Substitutions in a minibinder against ribosomal RNA large subunit methyltransferase H

The target was ribosomal RNA large subunit methyltransferase H from Granulosicoccus sp.

Target sequence: MQVGIYAIGRKMPGWVNHACDDYTRRLPRRWQTTVREFTQARGDNSQTILSREADALLAAIPEKAHVVMLDSSGSQWSTEELASQLNRWQQLGRNLIFLVGGAEGLHVRCGEQANEIWSLSRLTFPHPLARVILLEQLYRAQSLNDNHPYHRG

Starting binder sequence: GSYSEKKVKFIKEMIKEMPEFLSEHSSDEIEGRFEYILDFLMEDFPPEEKEKLMNEFKELVEKYR

Predicted starting complex, target first:
């Protein structure tokens, strides 16, 4: 399973890039986790912006990828539930792609292509923070799997 | 991450950028996640420097409440 994080937004603050690099290095090497940045689109309104961003994101998704969209409307998972999802995703043997929207979120077409829709929190996050929290959550969930497959101890 | 002058500079930038945004959109959950991320990024920092920077973050957060 190779992991790609497709995130809207370039020229992130240095601390965002540093945090993403730190978490990526702590994830399993076999995942070859990468953050791929996509340019924030321009447009007269949110729907035009979101549609253009969706075009770029969806065109980049590898064939037969397993797609997880990050959106506030999605399911909320505990660390233990995310750990179970990671085990299931690893057994699929597909590329795992996370879609991370910009300030305006993601177009509905992204959700139509997604296999799951996941909400990181009930709260709205600052746009640059979402990718950092995603990586942090993946690290915590995988650490749980590495230390405790069925029993805590 | 290793301790360096460049990393200290980035941590200070993070601390300066977060509190105003947190005052508009934050809850205790979001603040706690920032604290966790800061703690993680500074794991190799001298304990005194880490405490100083974390206190700077917390003081700025209180200023915007």
């Amino acid at each position: 399973m190779q992991v790609g994080i497709y995130a809207i937004g370039r020229k992130m603050p240095g601390w965002v890039n540093h945090a993403c690099d730190d978490y990526t290095r702590r994830l399993p090497r076999r995942w070859q986790t990468t953050v791929r940045e996509f340019t924030q689109a321009r447009g007269d309104n949110s729907q035009t912006i979101l549609s253009r961003e969706a075009d770029a994101l969806l065109a980049a998704i590898p064939e037969k990828a397993h797609v997880v969209m990050l959106d506030s409307s999605g399911s909320q998972w505990s660390t233990e539930e995310l750990a179970s999802q990671l085990n299931r995703w690893q057994q699929l043997g597909r590329n795992l792609i996370f879609l991370v929207g910009g300030a305006e979120g993601l177009h509905v077409r992204c959700g139509e292509q997604a296999n799951e829709i996941w909400s990181l929190s009930r709260l709205t996050f600052p746009h640059p923070l979402a990718r950092v929290i995603l990586l942090e959550q993946l690290y915590r969930a995988q650490s749980l799997n590495d230390n405790h497959p069925y029993h805590r101890g | 991450g290793s301790y360096s002058e460049k990393k200290v500079k980035f941590i200070k930038e993070m601390i300066k950028e977060m509190p105003e945004f947190l005052s508009e959109h934050s809850s205790d959950e979001i603040e706690g996640r920032f604290e966790y991320i800061l703690d993680f990024l500074m794991e190799d920092f001298p304990p005194e420097e880490k405490e100083k920077l974390m206190n700077e973050f917390k003081e700025l957060v209180e200023k915007y409440r």

However plausible they look, the structures and binding effects described here were computed, and none was measured.

1. Phe10→Tyr added a hydroxyl to a ring in the binder's first helix. The starting design had no reliable pose from which to read contacts. The substitution was predicted to boost binding, and this mutant became the reference. Tyr10 lay against target Gly14 and His18, where a ring with a polar tip may have suited the partly polar surface.

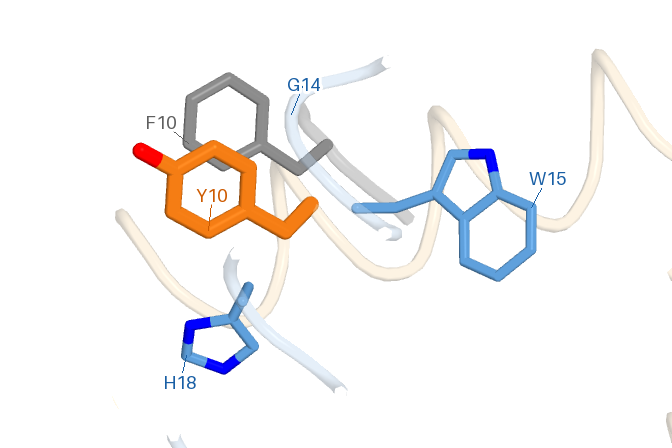
Phe10→Tyr near target Gly14, Trp15 and His18, with the old side chain gray, the new one orange and target residues blue. Only one of the repeated predictions is pictured each time, with dashes for its possible hydrogen bonds; the text counts only contacts that most of the models share.

2. Lys7→Arg/Ser27→Asn/Tyr36→Arg spanned the first two helices. Lys7 had touched target His18 and paired with Asp22, Ser27 had grazed target Leu123, and Tyr36 had rested on target Glu136 and Arg140. The combination was predicted to be advantageous and was carried forward. Arg7 added a hydrogen bond to target His18, Asn27 made no lasting contact, and Arg36 formed a salt bridge with target Glu136 despite the neighboring Arg140. Binder Arg33 also gained a hydrogen bond to the target's Leu120 backbone. These polar contacts probably helped, though no single substitution could be credited.

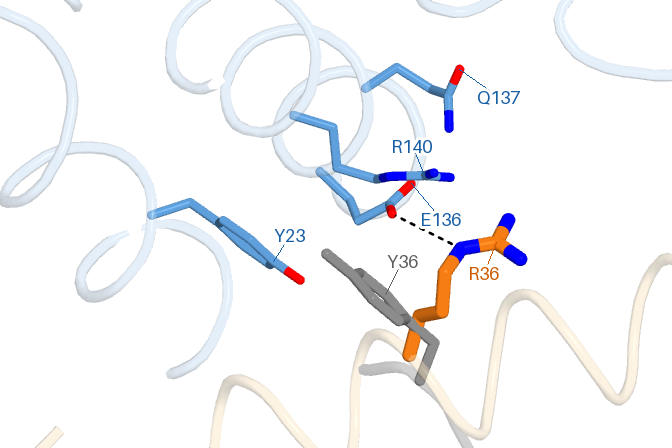
Tyr36→Arg with target Tyr23, Glu136, Gln137 and Arg140.

3. Glu17→Lys reversed the charge of a first-helix residue that had hydrogen-bonded to target Trp15. By the model, the mutant was less likely to bind, and it was dropped. Lys17 found no steady partner, presumably because its amine could not accept a hydrogen bond from the indole and offered nothing in its place.

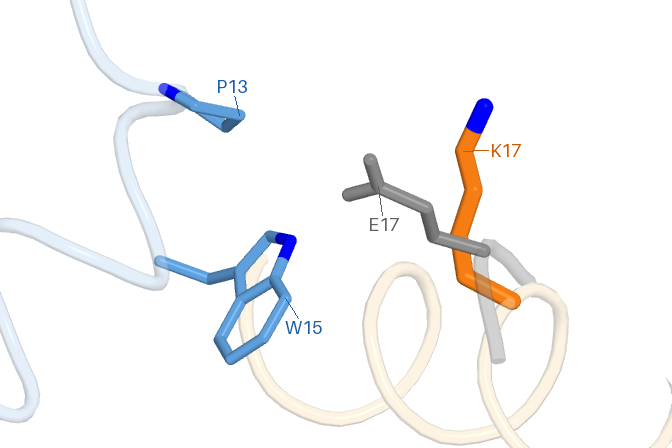
Glu17→Lys beside target Pro13 and Trp15.

4. Tyr10→Gln/Phe34→Leu removed two rings, the first lying on target Gly14, Trp15 and His18, the other reaching from the second helix to target Leu129. The pair was predicted to be tolerated, without gain, so the reference stayed. Gln10 hydrogen-bonded to target His18, and Leu34 met target Trp15. Binder Met14, Phe21 and His25 gained packing while Arg7 and Glu17 lost hydrogen bonds, suggesting a roughly even trade.

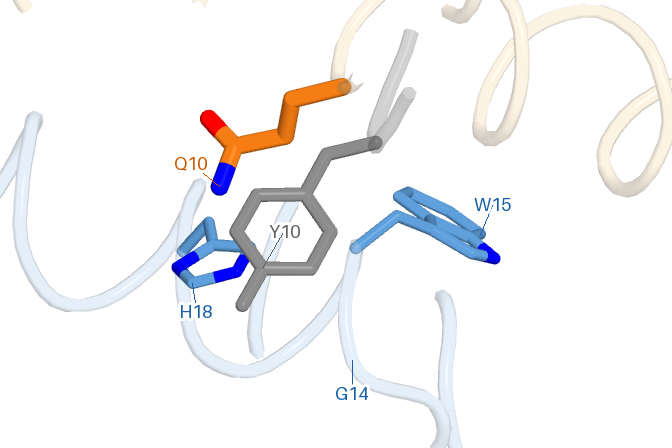
Tyr10→Gln with target Gly14, Trp15 and His18.

5. Met14→Glu/Phe40→Leu altered a hydrophobic contact on each of the first two helices. Met14 had leaned on target Trp15, and Phe40 had sat among target Asp22, Tyr23, Arg26 and Tyr139. Predicted binding fell sharply, and the pair was discarded. No dependable pose remained. Either a charge against the indole or an underfilled site at position 40 could have been responsible.

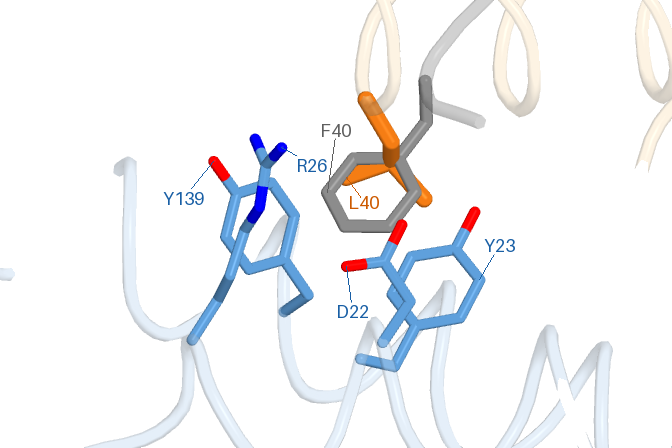
Phe40→Leu overlaid on the reference pose, with target Asp22, Tyr23, Arg26 and Tyr139.

6. Arg36→Met neutralized the second-helix residue that had paired with target Glu136 and lain along Arg140. This alone was predicted to be severely damaging, so arginine stayed. The model could no longer place the binder with confidence. Methionine is also long and flexible, which suggested that the charged head group mattered more than packing.

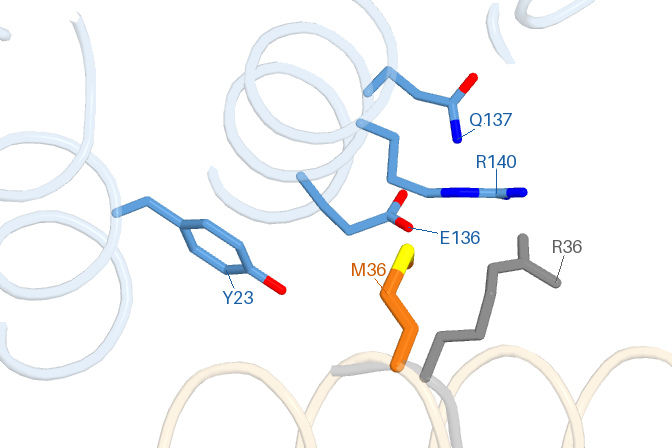
Arg36→Met overlaid on the reference pose, with target Tyr23, Glu136, Gln137 and Arg140.

7. Glu17→Ile/Arg36→Asn/Phe40→Tyr changed the partners of target Trp15, Glu136 and the site around Tyr23, respectively. The model made this mutant far less likely to bind, and it was set aside. Its pose was uncertain. Short, neutral asparagine could not have reproduced the salt bridge, a plausible cause, although the other substitutions may have contributed.

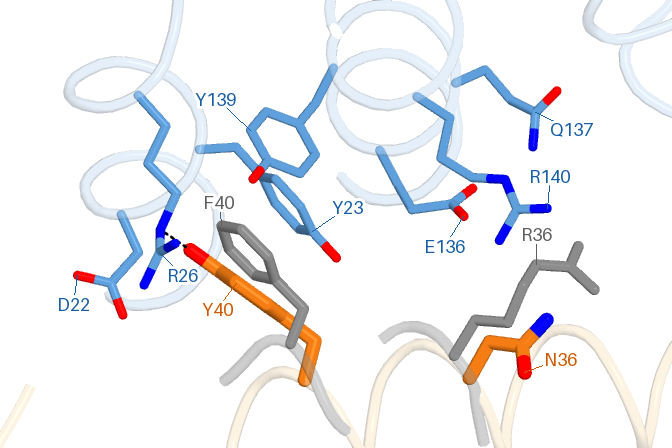
Phe40→Tyr/Arg36→Asn with target Asp22, Tyr23, Arg26, Glu136, Gln137, Tyr139 and Arg140.

8. Phe21→Trp/Arg36→Glu/Glu43→Pro came next. Phe21 in the first helix had covered target Thr124, Phe125 and Pro126, while Arg36 and the loop residue Glu43 had paired with target Glu136 and Arg26. The set was predicted to diminish binding greatly and was rejected. No trustworthy complex emerged. Repulsion between binder Glu36 and target Glu136 seemed likely, but its effect could not be separated from those of the larger ring and the proline.

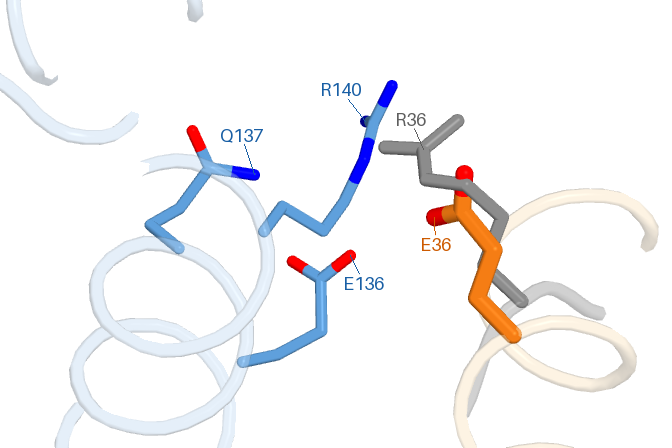
Arg36→Glu overlaid on the reference pose, with target Glu136, Gln137 and Arg140.

9. Glu17→Ser/Ile37→Leu shortened the hydrogen-bonding partner of target Trp15 and reshaped a second-helix residue seated on target Val132 and Glu136. The predicted damage was large, and the reference stood. The binder had no clear placement. Leucine differs from isoleucine only in branching, so the site may demand a particular shape, though Ser17 could also have been at fault.

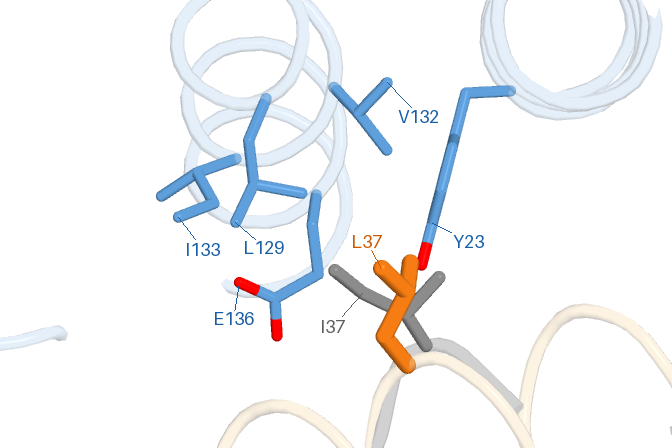
Ile37→Leu overlaid on the reference pose, with target Tyr23, Leu129, Val132, Ile133 and Glu136.

10. Gly1→Ser/Glu43→Gly changed the N-terminus, whose backbone had hydrogen-bonded to target Asp22, and the loop partner of target Arg26. Predicted binding was essentially unchanged, and the mutant was not adopted. Ser1 only brushed target Asp22, and Gly43 held no contact. Either these interactions were dispensable here, or one substitution offset the other.

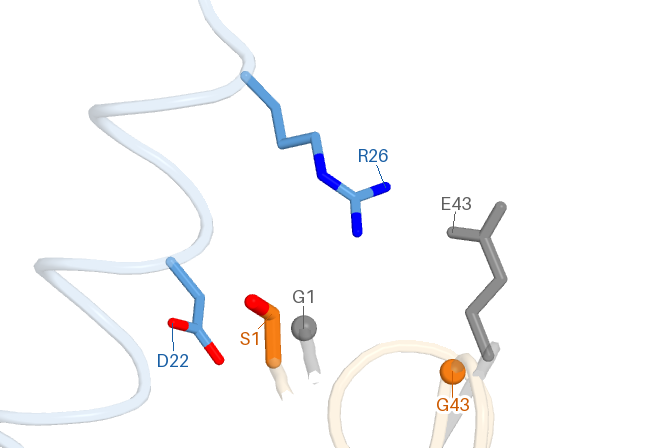
Gly1→Ser/Glu43→Gly with target Asp22 and Arg26.

11. Glu17→Asn/Ile37→Tyr/Glu43→Gln neutralized the partners of target Trp15 and Arg26 and enlarged the residue resting on target Val132 and Glu136. Together they were predicted to be highly damaging, and none was kept. The model gave no credible pose. Tyrosine may have been too bulky for the isoleucine's seat, but the two lost charges clouded that reading.

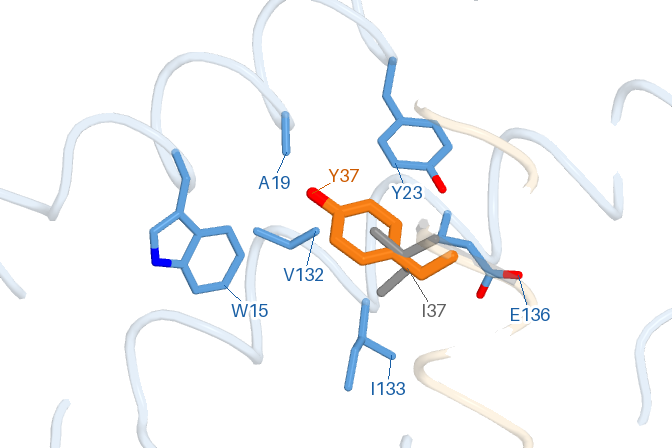
Ile37→Tyr overlaid on the reference pose, with target Trp15, Ala19, Tyr23, Val132, Ile133 and Glu136.

12. Glu29→Asn/Arg33→Asn/Asp44→Trp involved the second helix and the following loop. Glu29 had hydrogen-bonded to target Ser121, Arg33 had engaged the target's Leu120 backbone and Ile133, and Asp44 had skimmed target Arg26. The substitutions were predicted to diminish binding and were dropped. Both hydrogen bonds vanished, probably because asparagine lacked the reach. Asn33 still touched target Ile133 and binder Phe34 picked up target Trp15, while Trp44 remained marginal.

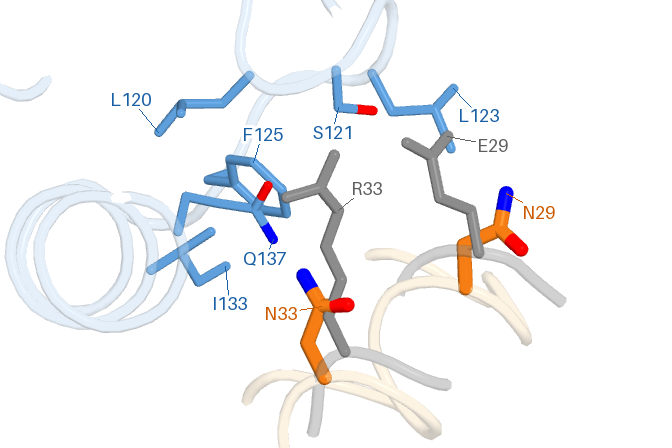
Arg33→Asn/Glu29→Asn with target Leu120, Ser121, Leu123, Phe125, Ile133 and Gln137.

13. Phe21→Pro replaced the ring lying across the target loop from Thr124 to Pro126. The model judged binding less likely, so phenylalanine was retained. Pro21 reached only target Pro126. The smaller contact probably explained the loss, perhaps together with proline's tendency to disturb a helix.

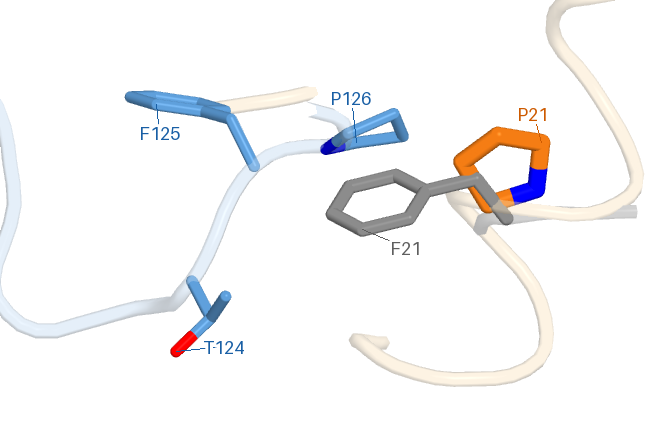
Phe21→Pro beside target Thr124, Phe125 and Pro126.

14. Met14→Asp put a short acid where methionine had rested against target Trp15. It was predicted to be very damaging and was rejected. No well-defined complex remained. As the earlier mutant containing Glu14 had hinted, this position appeared to need a nonpolar side chain, since stripping water from a carboxylate is costly.

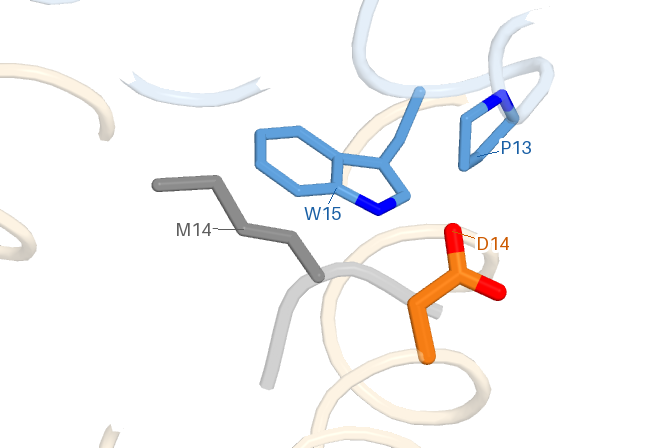
Met14→Asp overlaid on the reference pose, with target Pro13 and Trp15.

15. Glu17→Ala/Lys58→Arg trimmed the residue hydrogen-bonded to target Trp15 and exchanged a third-helix residue with no regular target contact. The pair was predicted to boost binding and became the reference. Ala17 and binder Phe21 now both nestled against target Trp15, Arg58 stayed off the interface, and binder Arg7 lost its hydrogen bond to target His18. Nonpolar packing, which Lys17 had not supplied, may have outweighed the lost bonds, although Arg58 could have played a part.

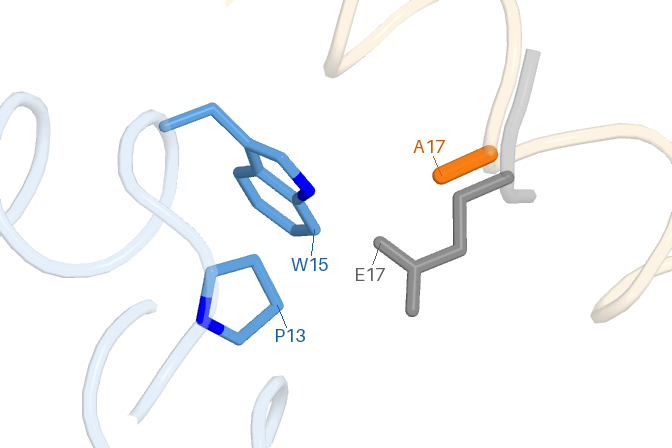
Glu17→Ala beside target Pro13 and Trp15.

16. Glu43→Ala removed the loop carboxylate paired with target Arg26. The change was predicted to be damaging, and glutamate stayed. Ala43 scarcely reached that arginine, and binder Glu29 lost its hydrogen bond to target Ser121. The salt bridge seemed useful here, yet Gly43 had been tolerated alongside Ser1 in an earlier reference, so its value probably depended on context.

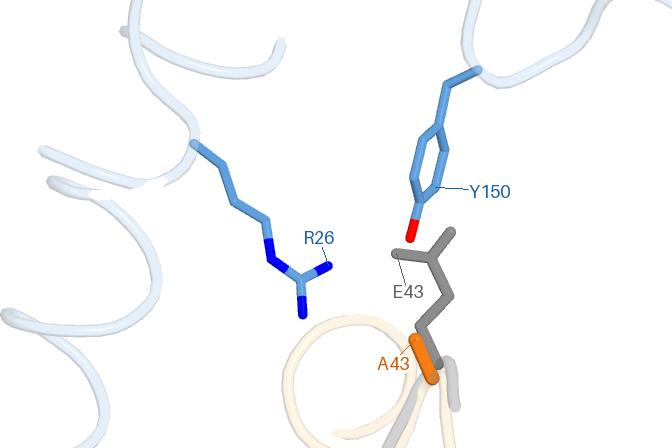
Glu43→Ala with target Arg26 and Tyr150.

17. Gly1→Ser/Lys63→Glu altered the N-terminus and the third helix, at positions with no persistent target contact in this reference. By the model, the mutant was far more likely to bind, and it became the reference. Neither new residue engaged the target, although the backbone of binder Phe40 gained a hydrogen bond to target Arg26. The contacts did not explain so large a gain.

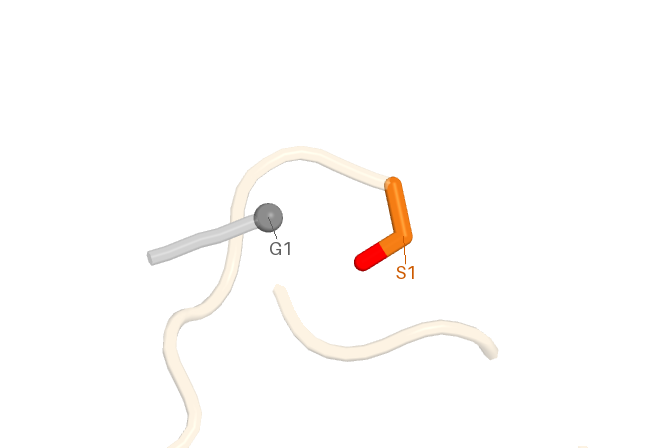
Gly1→Ser with the old binder overlaid on the new pose and no target residue near enough to draw.

18. Glu13→Leu/Met14→Ile/Ile37→Ala changed two first-helix residues bordering target Trp15, plus the isoleucine on target Val132 and Glu136. Binding was predicted to diminish steeply, and the mutant was discarded. Its placement was unreliable. Alanine may have left a cavity, consistent with a need for close fit at position 37, but disturbed packing around the tryptophan was also possible.

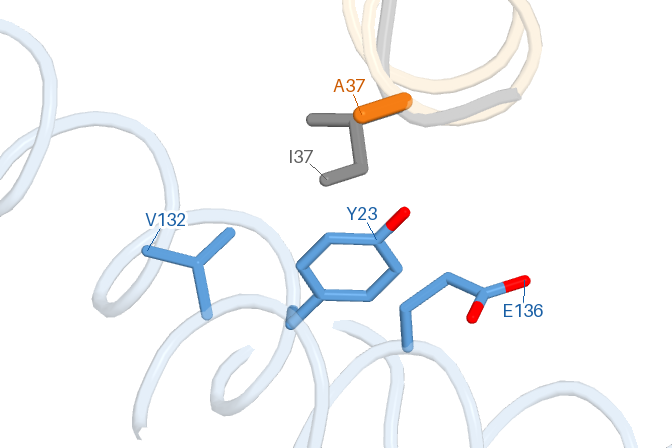
Ile37→Ala overlaid on the reference pose, with target Tyr23, Val132 and Glu136.

19. Arg36→His/Phe40→Trp replaced the partner of target Glu136 and the ring lodged among target Asp22, Tyr23, Arg26 and Tyr139. The pair was predicted to be strongly damaging and was not kept. No convincing pose was found. Histidine, shorter and mostly neutral, probably could not sustain the salt bridge, and tryptophan may have crowded its site.

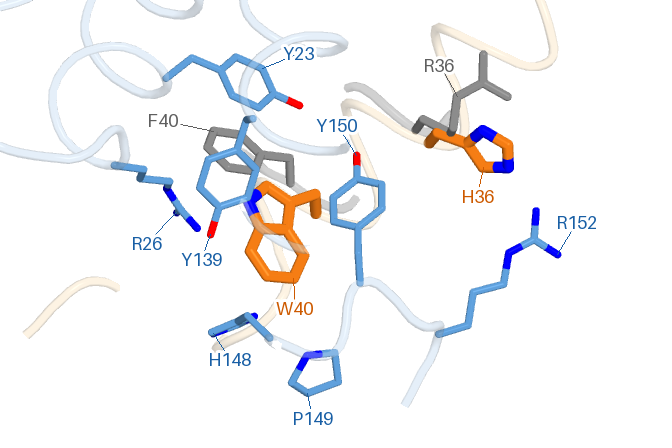
Phe40→Trp/Arg36→His with target Tyr23, Arg26, Tyr139, His148, Pro149, Tyr150 and Arg152.

The best design was mutant 17, carrying Gly1→Ser/Lys7→Arg/Phe10→Tyr/Glu17→Ala/Ser27→Asn/Tyr36→Arg/Lys58→Arg/Lys63→Glu. It had a confidently modelled interface and was predicted to be far more likely to bind than the start.

Final sequence: SSYSEKRVKYIKEMIKAMPEFLSEHSNDEIEGRFERILDFLMEDFPPEEKEKLMNEFRELVEEYR

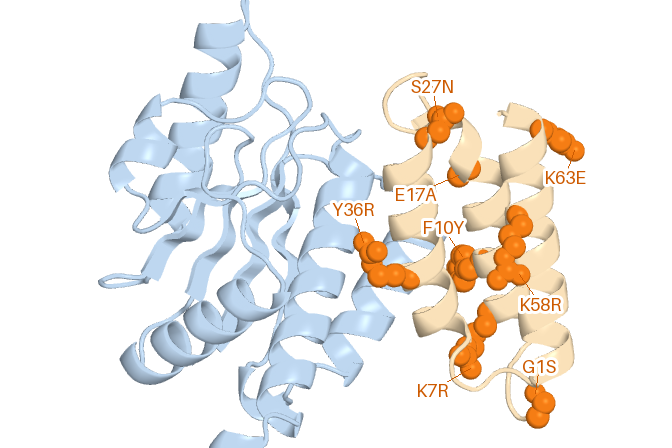
The final complex, with the target pale blue, the binder pale orange and side chains differing from the start as orange spheres.

On the binder's first helix, the predictions favored a largely nonpolar cradle for target Trp15, made of Tyr10, Met14, a small Ala17 and an aromatic Phe21, with Glu13 alongside. Phe21 also reached target Pro126 and Leu129. Position 10 appeared to benefit from a polar tip near target His18.

On the second helix, they most clearly favored Arg36 opposite target Glu136. Hydrophobic packing came from Phe34 on target Leu129, Ile37 on target Val132 and Phe40 by target Tyr23 and Tyr139, supported by binder Ile30 and Leu41. The long polar side chains of Glu29 and Arg33 reached target Ser121 and Leu120, and the loop's Glu43 offered an acid to target Arg26.

The predictions argued against replacing Arg36, and against an acid at binder position 14, lysine at 17, proline at 21 or alanine at 43. Shortening Glu29 and Arg33 or reshaping Ile37 or Phe40 also looked unfavorable, although those changes were only ever tested in combination.